Side-chain changes in a minibinder against a Rhodococcus ANTAR domain-containing protein

The starting design is a 93-residue, four-helix minibinder that sits against a mostly helical surface of its target, an ANTAR domain-containing protein from Rhodococcus.

Target sequence: MSDSQRTQIDIGVGILVGLCGYSPDEAFAELTAFAHRHKVGLISTTKALTLLAQTAPTTAGIENSATEAARLRWHSILQRADPQIIEHAA

Starting design: SAIKDWLKYIANIAYEIIKLIKKSGGADEKIGKELIKLIEKALKLFEKRLENGDYGPAKLIDELLEVKEAASKYKTDNKELKAAIEQFNDMIN

The predicted pose of the binder on its target:
């Protein structure tokens, strides 16, 4: 339980490594740049990214400023990782 | 440059926490001394990261979380110190 914050940050780094091809240093830089720009915490940033990666079609009711900002920044990258993203009827 | 801005900003907050603990005398001297030592250790890692961009983040993350944990235990009536600790925690949380 006390490790959960470190694990959450590592998961966020790993998501960016896997999806964007970043080094761990580049992934950390992206996460901290996001956090600084949007005035949100680092852990909140990684949680928002993790939720986005887990549930492409979102469940309503889990919203905060980090989640919305993460959707705007990374949603298109996460959509391209899903084979069904090619379906793009209006 | 954006990672350098984040590091500089959190380092400035951390430095202010040390200054405020030393000025206020701290309500819990033992926890205050521990927090200062952890912050000083983190500041050394911040400096190395600012100088060497090829340095992985693992140690820095560990130290930031240790500082956050120690700061959560620190009780003070000093409103400026409370605000500085909250500001630090907000950057992490």
């Amino acid at each position: 339980m006390s490790d959960s914050q470190r694990t959450q940050i590592d998961i966020g780094v790993g998501i960016l490594v896997g999806l964007c091809g970043y080094s761990p240093d580049e992934a950390f830089a992206e996460l901290t740049a996001f956090a600084h720009r949007h005035k949100v915490g680092l852990i909140s940033t990684t949680k928002a990214l993790t939720l986005l990666a887990q549930t492409a079609p979102t469940t309503a009711g889990i919203e905060n400023s980090a989640t919305e900002a993460a959707r705007l920044r990374w949603h298109s990258i996460l959509q391209r990782a899903d084979p069904q993203i090619i379906e793009h009827a209006a | 440059s954006a990672i350098k801005d984040w590091l500089k900003y959190i380092a400035n907050i951390a430095y202010e926490i040390i200054k405020l603990i030393k000025k206020s005398g701290g309500a819990d001297e033992k926890i205050g001394k521990e927090l200062i030592k952890l912050i000083e250790k983190a500041l050394k890692l911040f400096e190395k990261r600012l100088e060497n961009g090829d340095y992985g983040p693992a140690k820095l993350i560990d130290e930031l979380l240790e500082v956050k944990e120690a700061a959560s235990k620190y009780k003070t009536d000093n409103k400026e110190l409370k605000a500085a600790i909250e500001q630090f925690n907000d950057m992490i949380n």

All structures and binding effects here are computed, not measured, and may be mistaken.

Binder helix 1 lays Ala2, Ile3, Trp6 and Tyr9 along the target helix that carries Phe28 and His36. From helix 3, Pro57, Leu60, Ile61 and Leu65 cover a patch around target Ile9 and Phe28. Binder Arg49 and Asp62 form salt bridges with target Asp25 and Arg6, respectively, and the binder's C-terminal backbone pairs with that of target Leu42 to Ser44. Every change below is in the binder.

1. Ile61→Leu leaves predicted affinity about level with the starting design. In helix 3, either isomer rests against target Arg6, Ile9 and Phe28, although binder Leu60 loses its contact with that phenylalanine in the variant. The site seems to accept either branching pattern, and Ile61 stays.

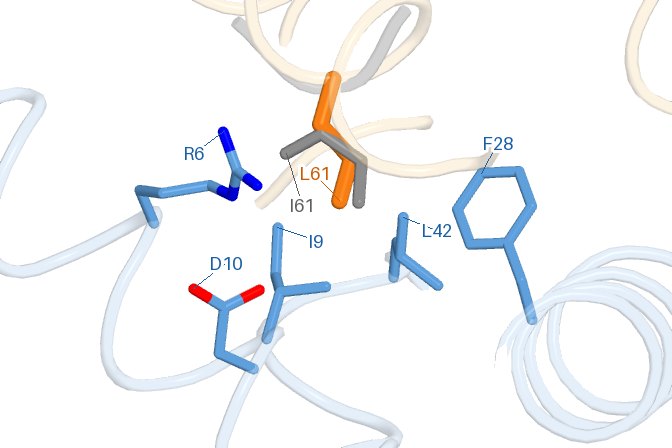
Ile61→Leu, with the old side chain in gray, the new one in orange, and target Arg6, Ile9, Asp10, Phe28 and Leu42 in blue. These views use one predicted model apiece and draw its polar contacts as dashes; the text follows the consensus of the predictions, so the two can differ.

2. Gly53→Tyr has a positive predicted effect. The loop glycine only grazes target Asp25, whereas tyrosine packs against it, and the backbone of binder Gly56 gains a hydrogen bond to the same aspartate. The larger residue may add contact surface while settling the loop. Tyr53 is carried forward.

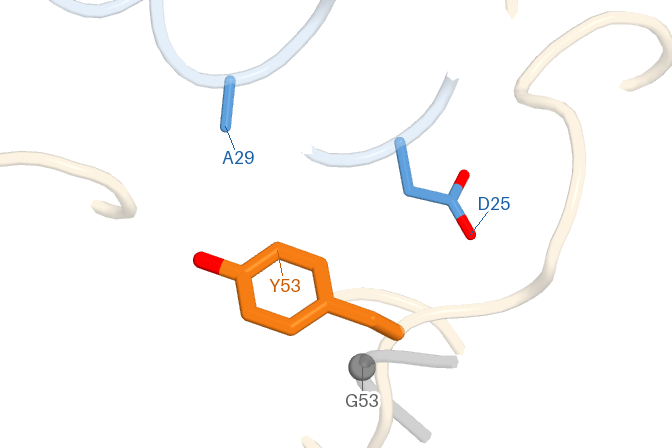
Gly53→Tyr beside target Asp25 and Ala29.

3. Ala2→Leu/Ile3→Met/Ala58→Tyr performs much like the best design so far in silico. Leu2 reaches target Ala33 and Arg37, and Met3 keeps the contact with target Ala29. In helix 3, Tyr58 trades a backbone hydrogen bond to target Arg6 for packing against Arg6 and Pro24. The added bulk brings no net gain and is not kept.

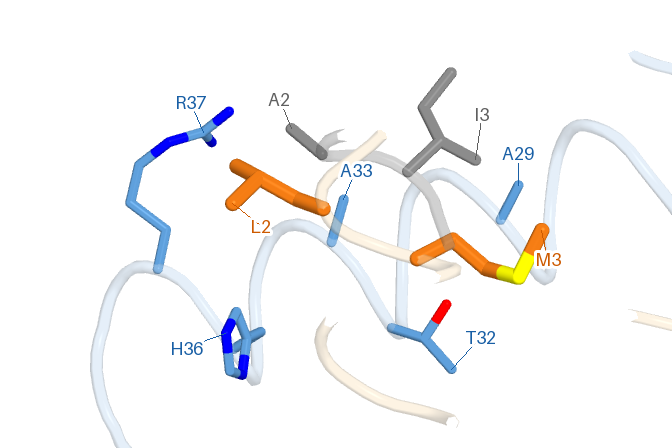
Ala2→Leu and Ile3→Met with target Ala29, Ala33 and Arg37.

4. Ile36→Val/Asp62→Ala/Ile92→Val is predicted to bind far more weakly. Ala62 cannot form the salt bridge to target Arg6. Val92 keeps its backbone bonds but stops packing against target Ile43, and binder Gly56 loses its bond to target Asp25. Position 36, in helix 2, has no lasting target contact either way. The lost charge pair is a plausible cause, though it is not isolated, and the variant is dropped.

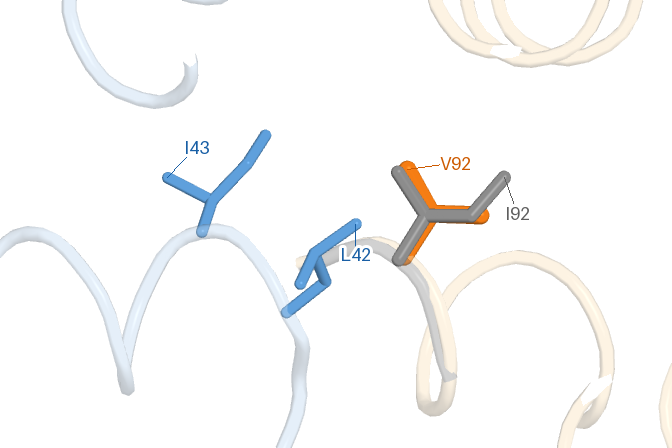
Ile92→Val beside target Leu42 and Ile43.

5. With Ile3→Gln/Asp90→Asn/Ile92→Val, predicted affinity is higher. Gln3 still lies against target Ala29, and in helix 4 Asn90 brushes target Val40 and Gly41 as the aspartate does. Val92 again keeps only its backbone bonds. These contacts do not explain the gain, and no single change can be credited. All three are carried forward.

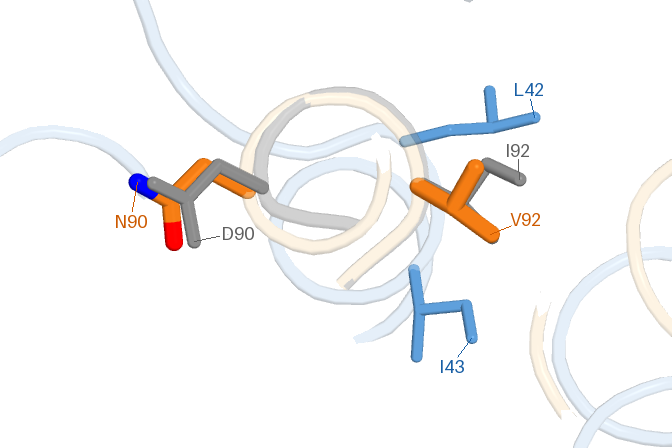
Ile92→Val and Asp90→Asn with target Leu42 and Ile43.

6. Ala2→Leu makes no appreciable difference to predicted binding. In the best design so far, alanine already meets target Ala33 and Arg37, and leucine reaches the same residues. Extra size alone seems to offer little here, so Ala2 stays.

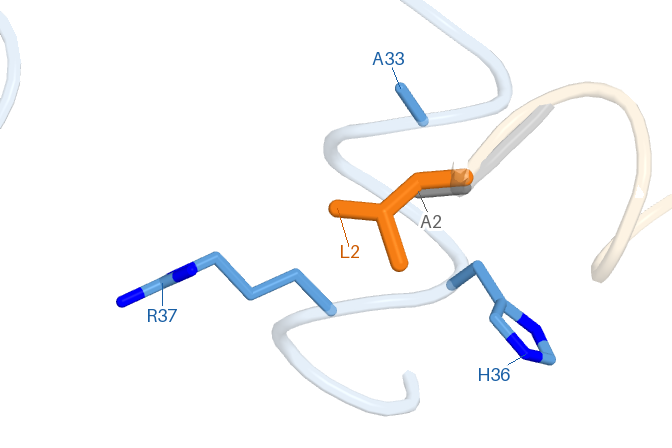
Ala2→Leu near target Ala33, His36 and Arg37.

7. For Trp6→Phe/Ile61→Asp/Met91→Phe, the predicted effect is strongly negative. The variant cannot be placed reliably on the target, so its contacts are unknown. Beforehand, Trp6 lies against target Thr32 and His36, Ile61 against target Arg6, Ile9 and Phe28, and Met91 pairs its backbone with target Leu42. Burying a carboxylate in a largely nonpolar patch is probably costly, and shrinking the ring at position 6 may add to that. Nothing is kept.

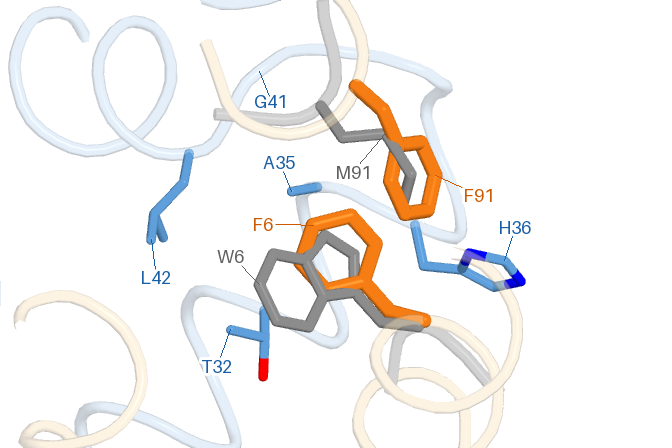
Trp6→Phe and Met91→Phe, laid onto the earlier design's pose, with target Thr32, His36, Gly41 and Leu42.

8. Gln3→Met/Asp5→Glu/Ile61→Leu underperforms in silico. Met3 adds target Phe28 to its contact with Ala29, Glu5 stays on target His36, and Leu61 keeps the isoleucine's partners. Elsewhere, binder Trp6 gains target Leu42, but Tyr9 leaves target His36 and Asp54 moves away from target Asp25. Helix 1 may be seated less favorably, and the variant is set aside.

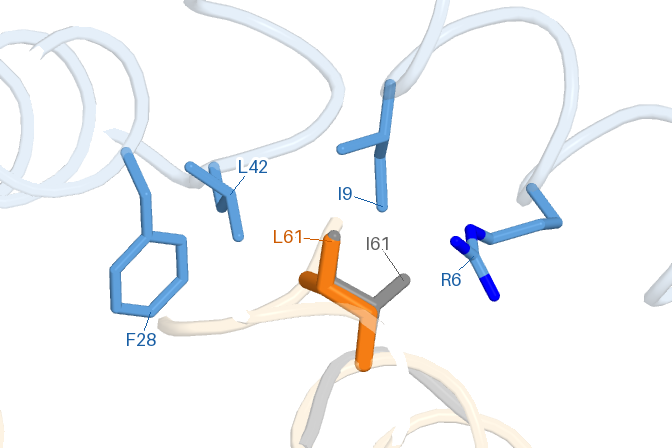
Ile61→Leu among target Arg6, Ile9, Phe28 and Leu42.

9. Asp5→Ser/Asp54→Ile gives much lower predicted affinity. Ser5 still touches target His36, while Ile54 removes a loop carboxylate from beside target Asp25 and makes no lasting contact of its own. Binder Trp6 gains target Leu42, and Leu65 loses target Ile9. Relieving like charges would ordinarily help, so Asp54 may have a role in shaping the loop, or serine may be too short at position 5. Both aspartates stay.

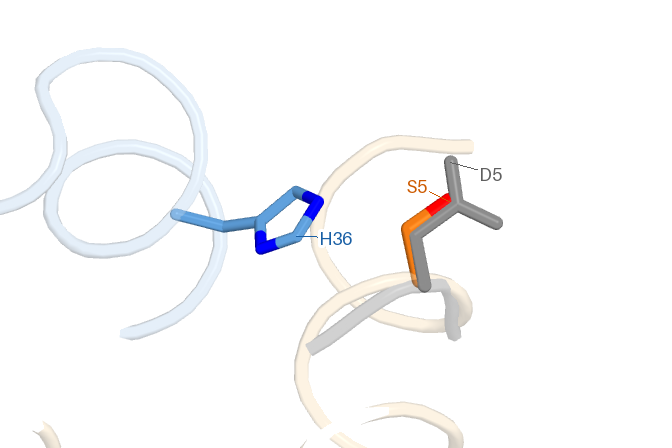
Asp5→Ser beside target His36.

10. Ala2→Asn/Asp54→Met is predicted to bind much more weakly. Asn2 gives up the packing against target Ala33 and Arg37, Met54 only skims target Asp25, and the binder shifts on the target. A polar amide may suit the surface around target Ala33 poorly, but its effect cannot be separated from the loss of Asp54. Neither change is kept.

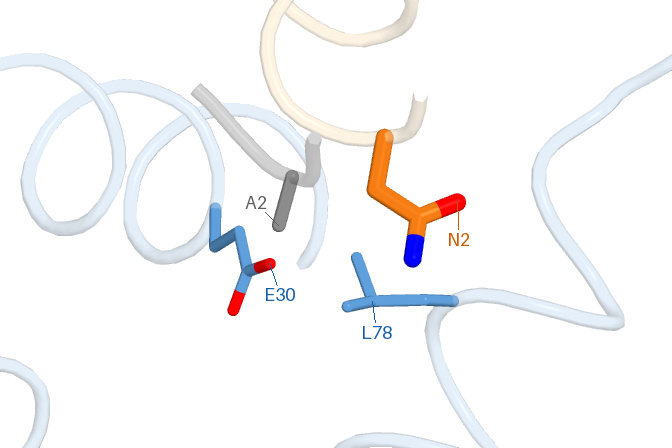
Ala2→Asn, with the old binder laid onto the new pose, and target Glu30 and Leu78.

11. Ala2→Leu/Gln3→Met has a negative predicted effect. Leu2 retains target Ala33 and Arg37, and Met3 retains target Ala29, so the contacts offer no explanation. Since Leu2 alone is neutral in variant 6, methionine is the likely liability, perhaps because this site suits a polar tip. Gln3 stays, as does Ala2.

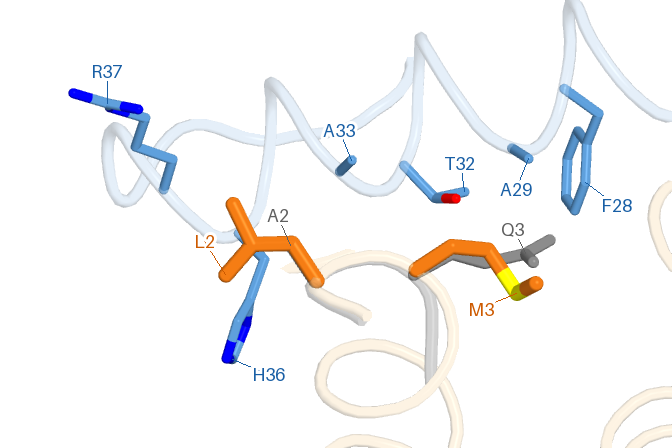
Ala2→Leu and Gln3→Met with target Phe28, Ala29, Ala33 and Arg37.

12. With Asp54→Ser/Leu64→Ala/Val92→Leu, predicted affinity is lower. Ser54 scarcely reaches target Asp25, Ala64 in helix 3 loses a light touch on target Phe28 and Leu42, and Leu92 preserves the backbone pairing. Binder Pro57 and Leu65 also lose target Pro24 and Ile9, respectively. This suggests a looser fit along helix 3, and the variant is dropped.

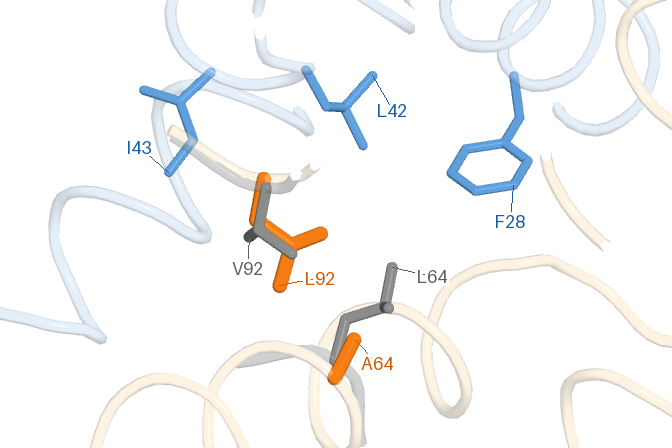
Val92→Leu and Leu64→Ala with target Phe28, Leu42 and Ile43.

13. Trp6→Asn/Arg49→Met underperforms by a wide margin in silico, and no dependable binding arrangement emerges. In the best design so far, Arg49 reaches from helix 2 to bond with both the side chain and backbone of target Asp25 while leaning on target Phe28. Methionine lacks that charge and those hydrogen-bond donors, and asparagine lacks the broad ring that covers target Thr32 and His36. Either loss could matter, so both changes are discarded.

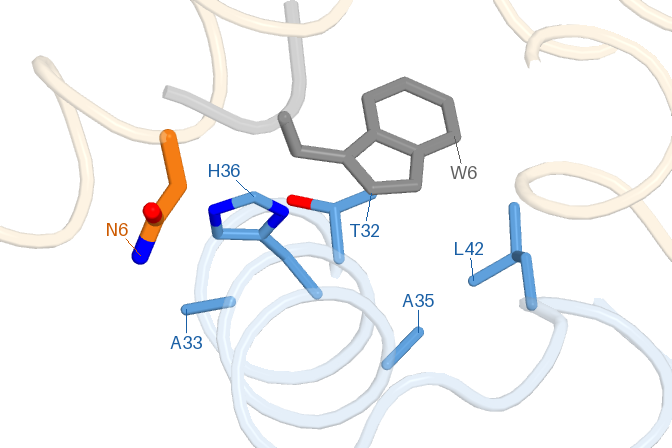
Trp6→Asn with target Thr32, Ala35, His36 and Leu42.

14. Leu60→Asn/Asn93→Leu sharply lowers predicted affinity and leaves the binder's placement uncertain. Leu60 otherwise sits against target Phe28, where an amide is probably a poor substitute for hydrocarbon. The terminal Asn93 bonds to target Ser44 through its backbone, which leucine could in principle also do. That points tentatively to position 60, and neither change is kept.

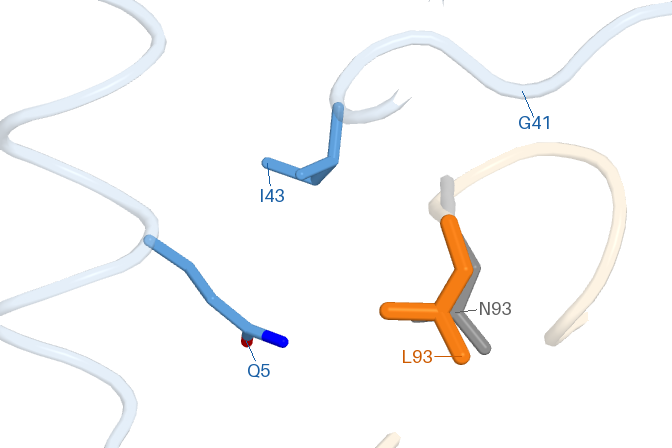
Asn93→Leu with target Gln5, Gly41 and Ile43.

15. Ala2→Leu/Asp5→Glu is predicted to bind more tightly. Leu2 keeps target Ala33 and Arg37, Glu5 keeps target His36, and binder Asp54 now packs against target Asp25. Comparison with variant 6 points to Glu5, at least alongside Leu2. Its longer side chain may place the carboxylate better against the histidine, although any such benefit is outweighed in variant 8. Both changes are carried forward.

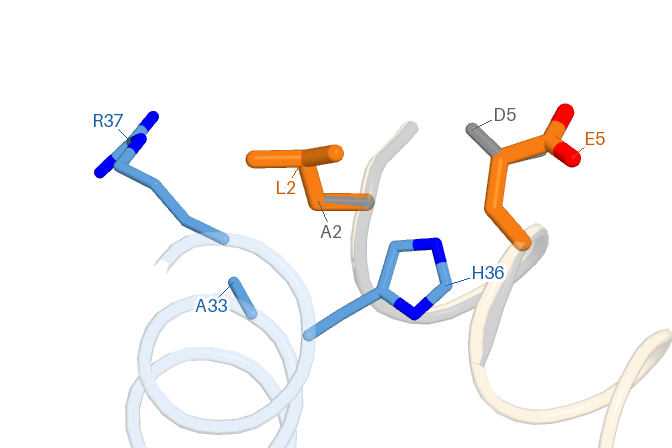
Ala2→Leu and Asp5→Glu with target Ala33, His36 and Arg37.

16. Pro57→His underperforms the best design so far in silico. Histidine retains the packing against target Pro24, Asp25 and Phe28 and adds side-chain and backbone hydrogen bonds to that aspartate. Binder Arg49 gains a bond to the backbone of target Asp25 and Leu65 reaches target Ser2, but Gly56 loses its bond to the aspartate. Proline's rigidity at the start of helix 3 may be worth more than the new bonds. Pro57 stays.

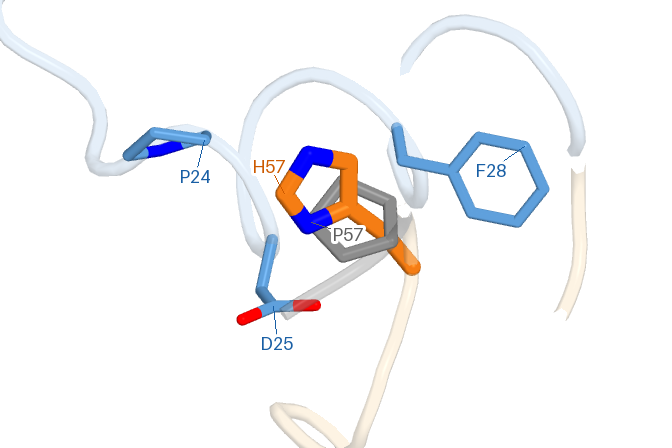
Pro57→His against target Pro24, Asp25 and Phe28.

17. For Ala58→Tyr/Asp62→Ala/Val67→Ile, the predicted effect is negative. Tyr58 reaches target Pro24, but Ala62 forfeits the salt bridge to target Arg6, and binder Ile61 also loses that arginine. Position 67 remains off the interface. As in variant 4, losing the charge pair is a likely but unproven cause. The variant is not adopted.

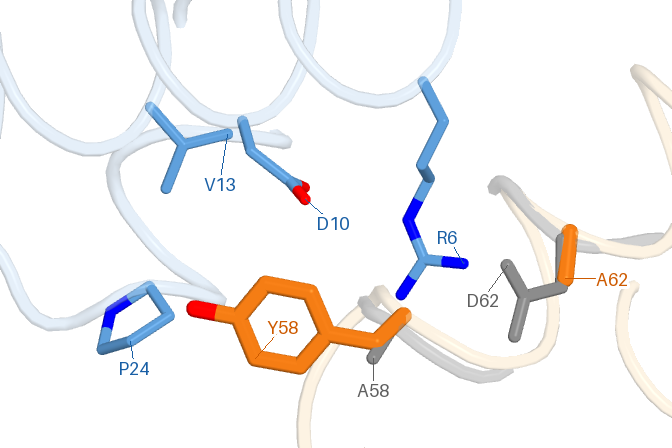
Ala58→Tyr and Asp62→Ala with target Arg6, Asp10, Val13 and Pro24.

18. Glu69→Ser leaves predicted affinity essentially unchanged. Neither side chain at this helix 3 position holds a contact with the target, which probably explains the indifference. Glu69 stays.

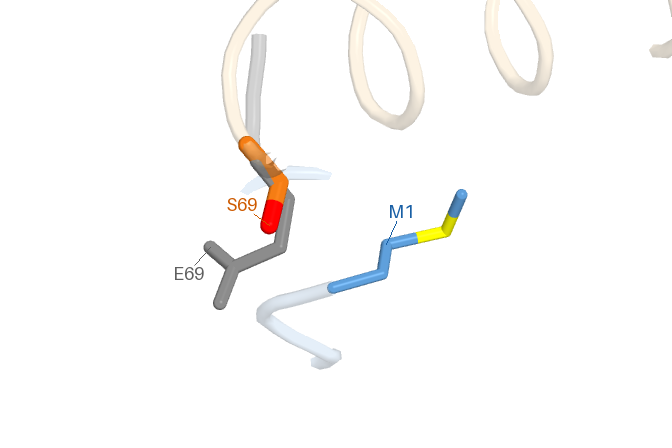
Glu69→Ser with target Met1.

19. Glu29→Gly/Gly56→Pro/Ala58→Tyr is predicted to bind more weakly. Binder position 29 lies in a loop off the interface, and Tyr58 packs against target Arg6 and Pro24 where alanine only grazes the arginine. Pro56, which has no backbone NH, loses the hydrogen bond to target Asp25, and binder Asp54 also withdraws, although Arg49 gains a bond to the backbone of target Asp25. A disturbed loop around position 56 is a reasonable inference, and the changes are dropped.

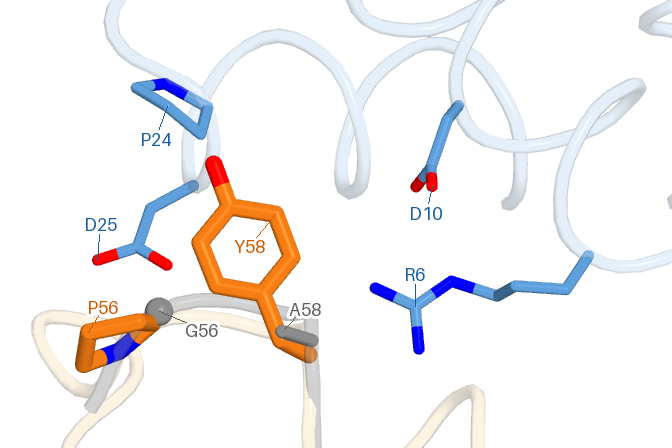
Ala58→Tyr and Gly56→Pro with target Arg6, Asp10, Pro24 and Asp25.

The best design overall is variant 15, which differs from the start by Ala2→Leu/Ile3→Gln/Asp5→Glu/Gly53→Tyr/Asp90→Asn/Ile92→Val. It is predicted to bind far more tightly than the starting design, with a confidently modelled interface.

Final design: SLQKEWLKYIANIAYEIIKLIKKSGGADEKIGKELIKLIEKALKLFEKRLENYDYGPAKLIDELLEVKEAASKYKTDNKELKAAIEQFNNMVN

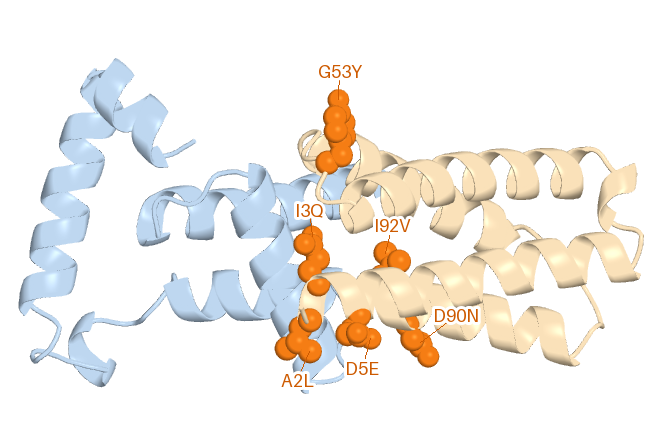
The final complex, with the target in pale blue, the binder in pale orange, and side chains that differ from the start as orange spheres.

The predictions favor a binder that covers target Ile9 and Phe28 with nonpolar side chains, here Pro57, Leu60, Ile61 and Leu65. Along helix 1, they favor aromatic Trp6 and Tyr9 with Glu5 around target His36, alanine or leucine at position 2, and glutamine over methionine at position 3. Complementary charges flank the nonpolar patch, with Arg49 facing target Asp25 and Asp62 facing target Arg6, while Lys68 hydrogen-bonds to target Gln5. Binder residues 91 to 93 hold target Leu42 to Ser44 mainly through their backbone.

Near target Asp25, the favored loop has Tyr53, Asp54 and Gly56 leading into Pro57. Tyr53 is not among the final design's steady contacts, so its benefit may lie in loop shape. Every variant that replaces Asp54 fares worse despite removing a like charge, though each also carries other changes. With the same caveat, the predictions disfavor polar residues at positions 60 and 61, a smaller residue at 6, and the loss of either salt bridge. They also disfavor trading Pro57 for histidine, even though that adds hydrogen bonds.